Mutating a minibinder against bacterial aspartate kinase

The starting design was a 64-residue minibinder that could not be placed with confidence anywhere on its target, a bacterial aspartate kinase. All structures and binding outcomes described here were computed, and none was measured.

Target sequence: MKDGLRTVPDGSEMDKFPMEGCKVIGGLFQAEFFSSPTKGVLTDILGQFAENRINLDLLTGRQTDDRLMVNCLVSSGDAERAKSLIQSDPDPGKHAVFREAVDVLSIFPHKADLRAVGLGLLAFAQKGIPLFGFCSSLSTLAFITDPNQTEMALSALGACFDLPKAVSTASEE

Starting binder sequence: MSENELEVYIKKKDDDDGTRYFLVIKYRGQTLIVEIDTPNPLSPSASVVFNVDVDDSDLEIVNL

A model of the two together, with the target as the first chain:
């Protein structure tokens, strides 16, 4: 494909984007924090998670200027321990934001098609549904949602994507 | 006719402090601009910010 990442064929692709899977994971705790200039702080927090057997369901980072914005998800059963570990470090703990409950809504495969990303983000924006995070993996688009709005988000995505019935699980339930 | 076509562009804005990247989504006469943290939003750990204060006219298409 000579035309770069954006080239898409015209025509019959204006309807729903086909997906083979749809999954919802509930029972998650979200921590958002940043580490200003010291990379050792993040490594220490993650090392403490490992020592305490806290599994990460999702970890993303955004680099801006001289700081890293971290978004991590753990099961609700690990929430108090994860929160305590983050708060015990005075730098990230002072500015951390916690969401006691989030869901992760995943759809797949995106087939490395930028239109899937665009449709997903547009669905949330057009319905005014808050998006607490977004992540793309090898084949999956993941949306972090308010559990009270996950069904509305599924409906909004179902207007843009041809989705199979969602498989719902709970991270610790 | 062309209003039923979904267009998705990766665009950038350069300034003295660095390069900012955006996803520009056009569908049925609507334009949504979302700031992204990487020029490839299909890479792992991409993040997005809604409600950015930029105009599409100020952005430059990112080609491969």
């Amino acid at each position: 494909m000579k035309d770069g990442l954006r080239t898409v064929p015209d025509g019959s692709e204006m309807d729903k984007f086909p997906m083979e899977g749809c999954k919802v994971i509930g029972g998650l705790f979200q921590a958002e924090f940043f580490s200003s200039p010291t990379k050792g702080v993040l490594t220490d927090i993650l090392g403490q998670f490992a020592e305490n057997r806290i599994n990460l369901d999702l970890l993303t980072g955004r680099q801006t200027d001289d700081r890293l914005m971290v978004n991590c998800l753990v099961s609700s059963g690990d929430a108090e321990r994860a929160k305590s570990l983050i708060q015990s470090d005075p730098d990230p703990g002072k500015h951390a934001v916690f969401r006691e409950a989030v869901d992760v809504l995943s759809i797949f495969p995106h087939k490395a098609d930028l239109r899937a990303v665009g449709l997903g983000l547009l669905a949330f924006a057009q319905k005014g549904i808050p998006l607490f995070g977004f992540c793309s993996s090898l084949s999956t688009l993941a949306f972090i949602t308010d559990p009270n709005q996950t069904e509305m988000a599924l409906s909004a995505l179902g207007a843009c994507f041809d989705l199979p019935k969602a498989v719902s699980t709970a991270s610790e339930e | 006719m062309s209003e039923n076509e979904l267009e998705v562009y990766i665009k950038k804005k350069d300034d003295d402090d660095g390069t900012r990247y955006f996803l520009v989504i056009k569908y049925r006469g609507q334009t949504l601009i979302v700031e992204i943290d990487t020029p490839n939003p299909l890479s792992p750990s991409a993040s997005v910010v809604f409600n950015v204060d930029v105009d599409d006219s100020d952005l430059e298409i990112v080609n491969l």

The first candidate, V48N, improved predicted binding and became the running best. With asparagine replacing valine in a binder loop, the design took up a defined position, where N48 grazed the target's E32 and F132. A polar side chain may suit that spot, though such light contact hardly explains the gain.

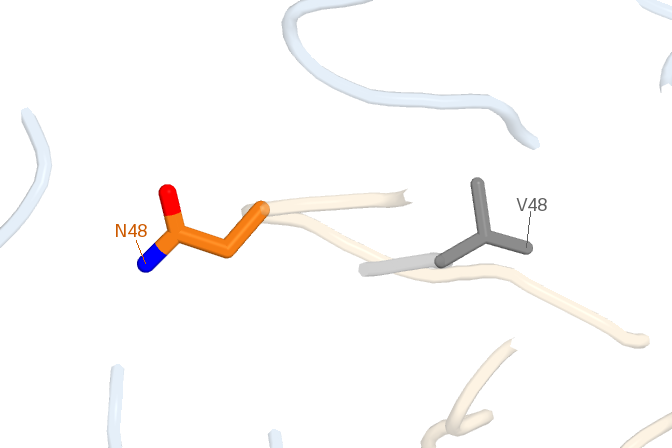
V48N with the old binder laid onto the new pose, the old side chain gray and the new one orange; target residues, blue in close-ups, are too distant to appear. Here and below, any dashes link polar atoms that lie close in one sampled model; the text goes by what most predictions agree on, which may be fewer bonds.

L42K left predicted binding essentially unchanged and was not kept. The loop leucine had brushed the target's A112 and S136, while lysine rested against A112, plausibly using the carbon stretch of its side chain. Elsewhere, binder V8 lost contact with target R115.

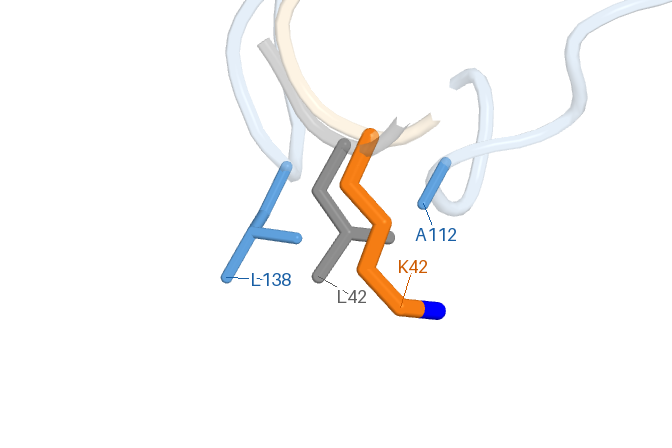
L42K beside target A112 and L138.

With L6F/I25L/S45D/F50Y, predicted affinity was much lower. Binder L6 had lain against target R115 and L119, I25 against target G118, L121 and L122, S45 against target T60 and C135, and F50 against target F124, A125 and L131. The candidate had no reliable placement. Reshaped hydrophobic side chains or the new charge could be responsible, but their effects cannot be separated.

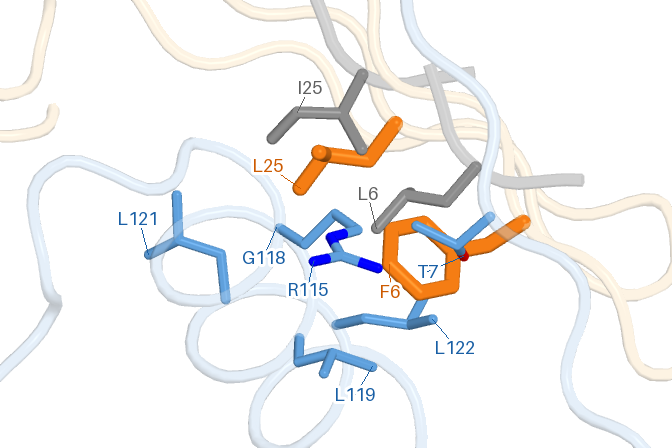
L6F and I25L with target residues including R115, G118, L119, L121 and L122.

L23A/P44D sharply reduced predicted binding. L23, in the binder's second strand, had touched target L114. P44, in the fourth, had met target V117 and F134 and shared a backbone hydrogen bond with S136. No convincing complex remained, perhaps because alanine removed hydrophobic bulk, aspartate brought charge to a greasy patch, or both.

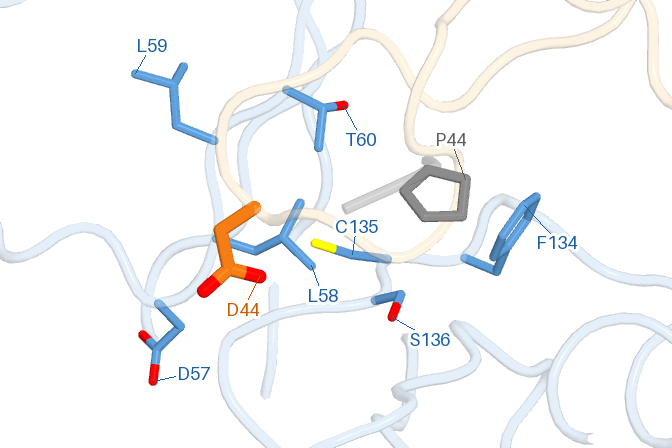
P44D laid onto the earlier design's pose, near target T60, F134, C135 and S136.

I25M was predicted to weaken binding. The second-strand isoleucine had fitted against G118, L121 and L122 on a target helix, and with methionine the binder's position became uncertain. Both residues are hydrophobic, so the longer, more flexible shape was probably the problem.

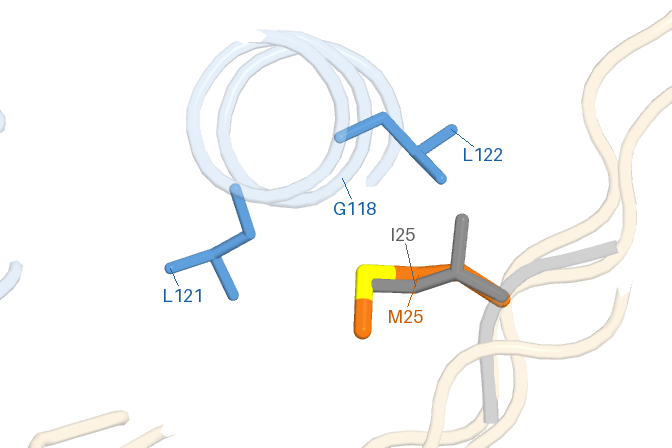
I25M with target G118, L121 and L122.

Predicted affinity decreased with D37S. This loop aspartate had leaned on the target's G61 and R62, and the serine version found no dependable fit. A negative charge beside that arginine likely helped hold the binder in place.

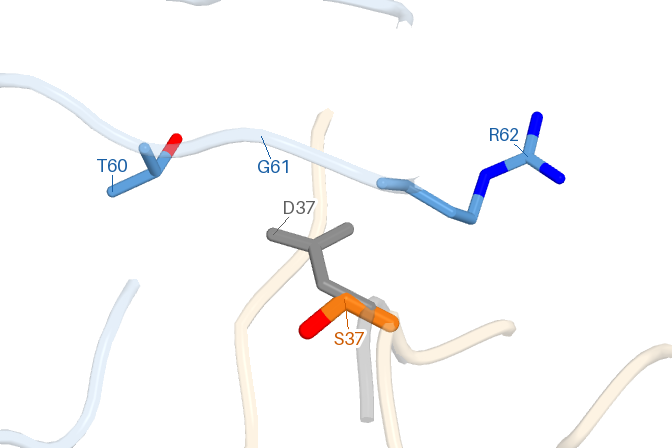
D37S with target T60, G61 and R62.

L42K/P44L/F50K/S57D improved predicted binding, and all four mutations were carried forward. K42 met target A112 and L138, forming a backbone hydrogen bond with the latter. L44 kept proline's contacts with target F134 and S136, though not V117, and the backbones of binder P41 and S43 added bonds to S136. K50 gave up phenylalanine's hydrophobic contacts, position 57 stayed off the interface, and binder V8 and L32 lost target R115 and L122, respectively. Better backbone pairing may have outweighed these losses, but no single mutation can take the credit.

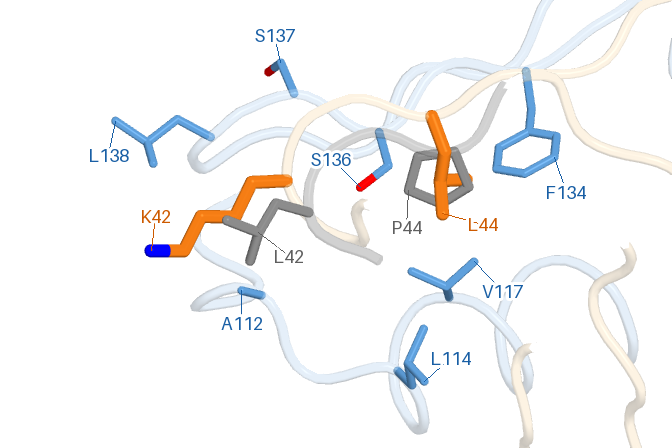
P44L and L42K with target residues including A112, F134, S136 and L138.

M1R raised predicted affinity and joined the running best. The binder's first residue had contacted target L119, L122 and C160, whereas arginine held no lasting contact. Binder L32 regained target L122, and D37 gained contact with target G61 and a salt bridge to R62, although the backbone bonds from binder P41 and K42 disappeared. The benefit therefore seems indirect.

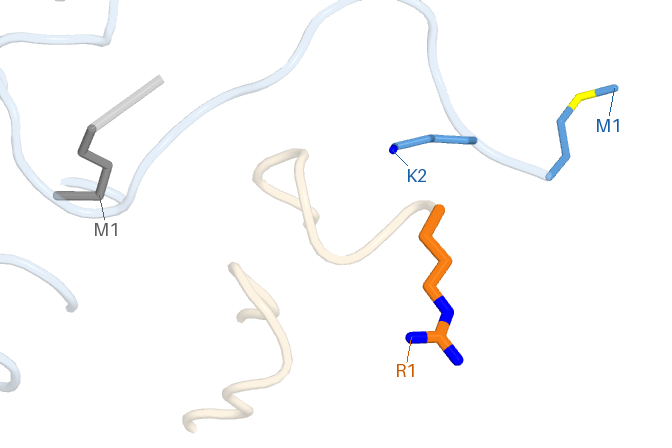
Binder M1R with the target's M1 and K2, the old binder laid onto the new pose.

Y9E/T38S was predicted to strengthen binding, making it the new running best. Neither position, in the first strand and a loop respectively, consistently touched the target before or after. However, binder L44 reached target L114 and S47 formed a hydrogen bond with target E32, while K42 left target L138. The contacts do not show how either mutation produced these shifts.

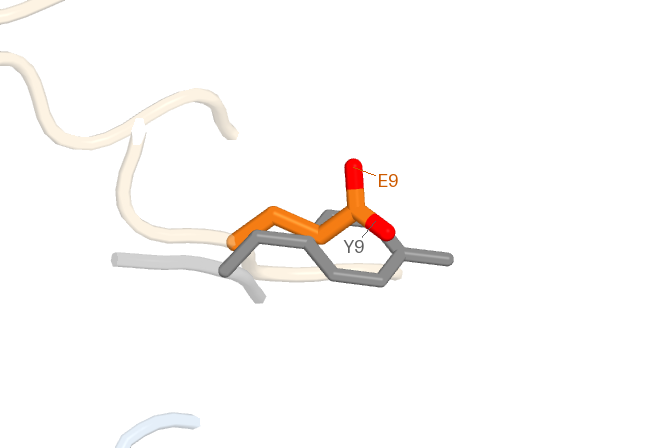
Y9E, with no target residue near enough to draw.

D16E/Y27R/S45M/A46V greatly lowered predicted affinity. D16 had only skimmed target D65, but Y27 had rested on target L122, S45 on target T60 and C135, and A46 had paired its backbone with target F134. The binder could no longer be placed reliably. Larger residues may have crowded the fourth strand, or arginine may have suited the hydrophobic helix poorly.

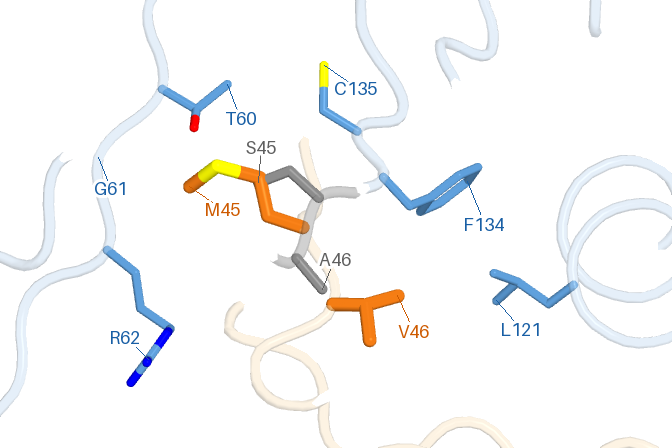
S45M and A46V with target residues including T60, F134 and C135.

For L6R/E35V/I36K/A46P, predicted binding was severely reduced. L6 had contacted target R115 and L119, E35 had formed a salt bridge with target R62, and I36 and A46 had met target F134. No trustworthy arrangement survived, and each mutation offers a possible cause. R6 put like charges together, V35 removed an acid, K36 charged a hydrophobic contact, and P46 lacked the backbone NH used in strand pairing.

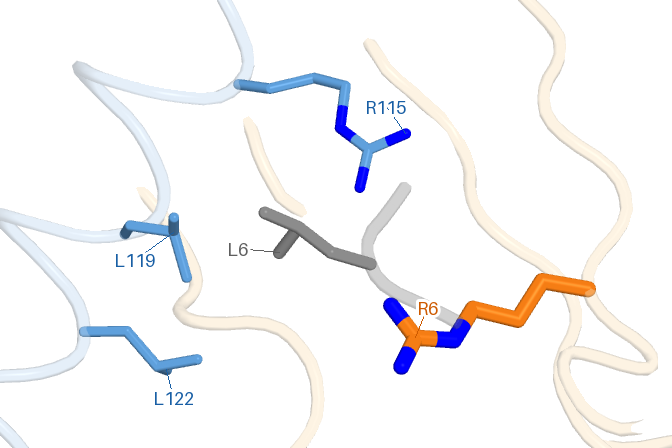
L6R laid onto the earlier design's pose, with target R115, L119 and L122.

K42E/S43Y was predicted to weaken binding substantially. E42 stayed on target A112, and the two loop residues gained backbone bonds to target L138 and S136. Elsewhere, binder E35 lost its hydrogen bond to target R62, and D37 lost both its salt bridge to R62 and its contact with G61. The local gains apparently could not make up for that.

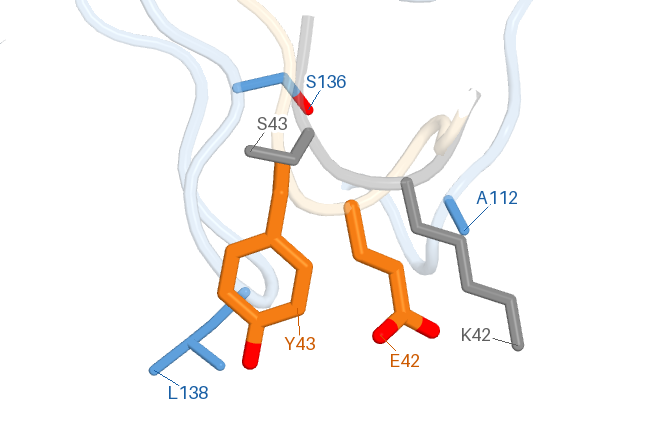
K42E and S43Y with target A112, S136 and L138.

I25V made little difference to predicted affinity, so the running best stood. The shorter valine kept target G118 and L122 but no longer reached L121, while binder Q30 and K42 gained contact with target Q126 and L138, respectively. Valine branches close to the backbone as isoleucine does, which may be why it was tolerated where methionine was not.

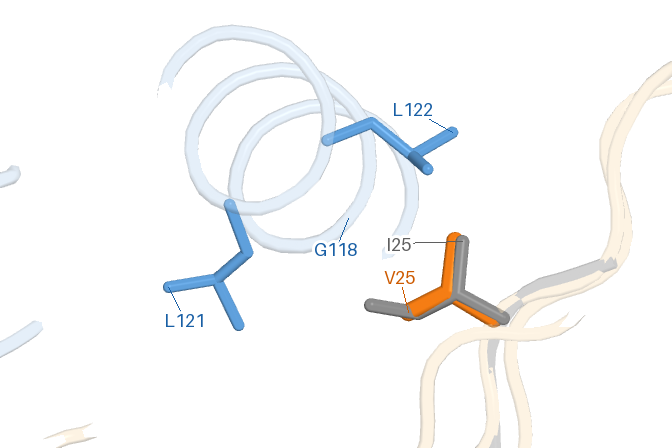
I25V with target G118, L121 and L122.

Predicted binding was about the same with S43F, which was not retained. Serine had lightly touched target S136, whereas phenylalanine settled against target L138, as did binder K42. Extra hydrophobic contact with this target loop seemed to offer little.

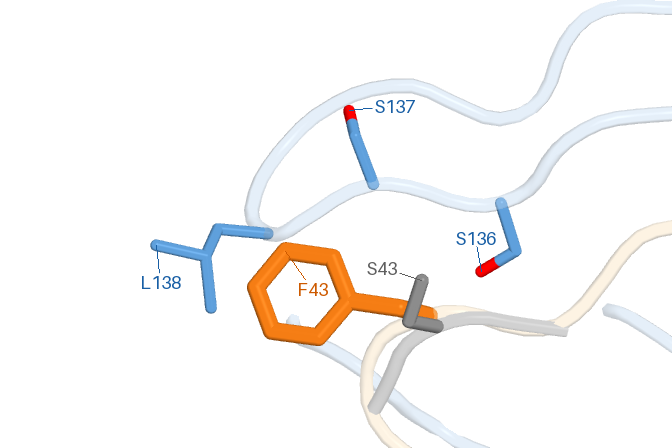
S43F with target S136, S137 and L138.

L44M reduced predicted binding. Leucine had spanned the target's L114, V117 and F134, but of these methionine kept only F134, along with the backbone bond to S136. Binder E35 also lost its hydrogen bond, and D37 its salt bridge, to target R62. Leucine's forked tip probably filled the space between the target's helix and strand better.

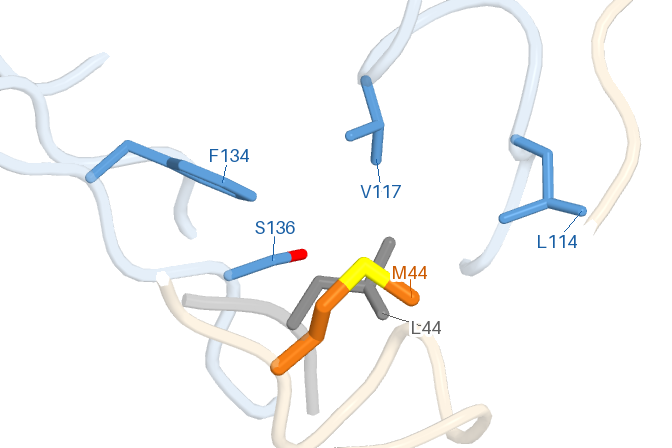
L44M with target L114, V117, F134 and S136.

With P41I, predicted affinity was lower. The loop proline had only grazed target A112 and L114, while isoleucine pressed on both, reached D113 and V117, and bonded through its backbone to S136. Yet binder Q30 lost its hydrogen bond to target Q126, and L32 came off target L122 and A125. Added bulk at one end of the helix may have lifted the binder from the other.

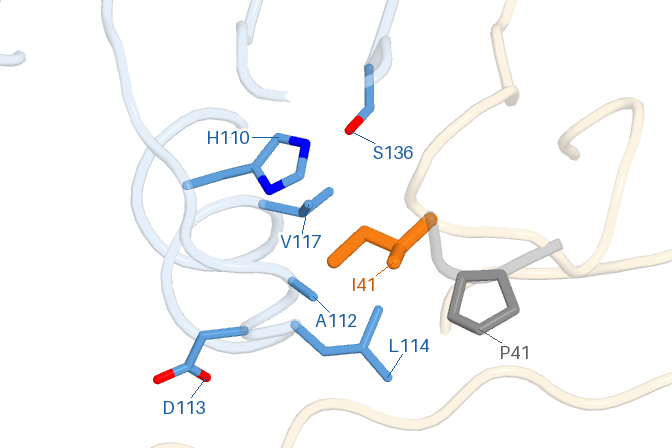
P41I with target residues including A112, D113, L114, V117 and S136.

I25V/V54I left predicted affinity roughly level and was set aside. This time V25 kept only target G118, losing L121 and L122, while loop position 54 made no persistent contact in either form. Valine again appeared to be an adequate substitute at position 25.

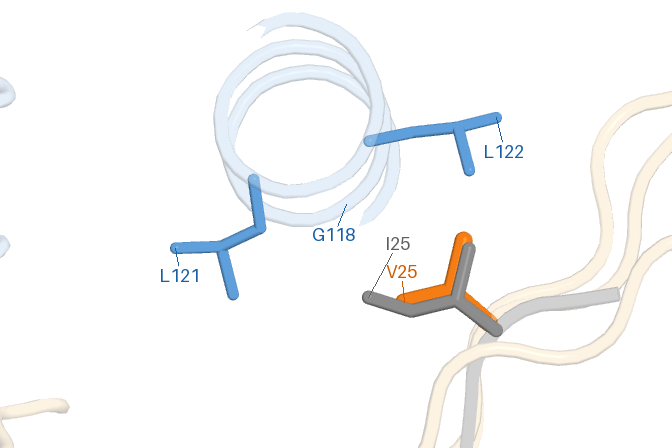
I25V, from I25V/V54I, with target G118, L121 and L122.

R28G produced no appreciable change in predicted binding and was not adopted. Neither arginine nor glycine engaged the target from this loop. Binder V8 and K42 picked up target G118 and L138, respectively, to no evident benefit.

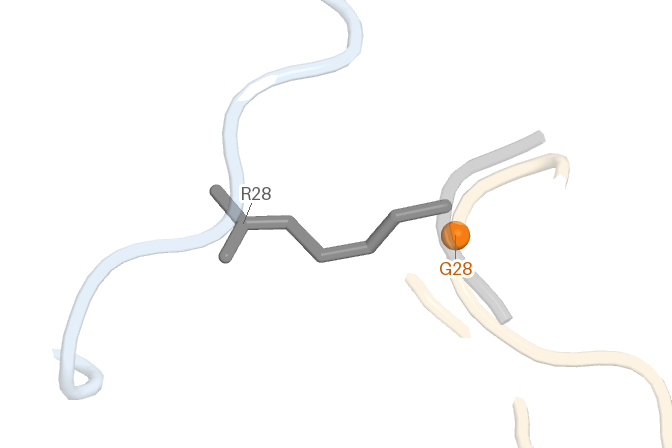
R28G, with no target residue close enough to show.

The best design overall carried M1R/Y9E/T38S/L42K/P44L/V48N/F50K/S57D. Its predicted affinity was far higher than that of the starting design, and its interface was modelled with confidence.

Final binder sequence: RSENELEVEIKKKDDDDGTRYFLVIKYRGQTLIVEIDSPNPKSLSASNVKNVDVDDDDLEIVNL

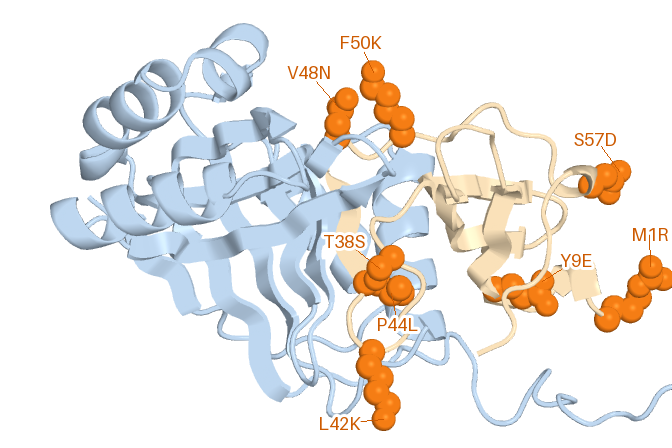
The final complex, with the target pale blue, the binder pale orange and the side chains that differ from the start as orange spheres.

Against this target, the predictions favor a binder that pairs its backbone with the target's L131 to S136 stretch, here through L44, A46, N48 and V49. Asparagine was preferred to valine at binder position 48, and leucine to methionine at 44, where it also reached the target helix. Small residues look safest at 45 and 46, although replacements there were tried only alongside other mutations.

The target helix from L114 to A125 appears to want a hydrophobic face, supplied by binder L6, V8, I10, L23, I25, Y27, L32 and V34, with isoleucine or valine at 25. Polar contacts complete the interface: binder Q30 bonds to target Q126, and the acidic E35 and D37 form salt bridges with target R62. The predictions argue against removing that negative charge, putting charges into the hydrophobic face, or using methionine at 25 or 44. They also give no reason to enlarge binder positions 41 and 43, where extra contact brought no gain and sometimes came with losses at target R62 or along the helix.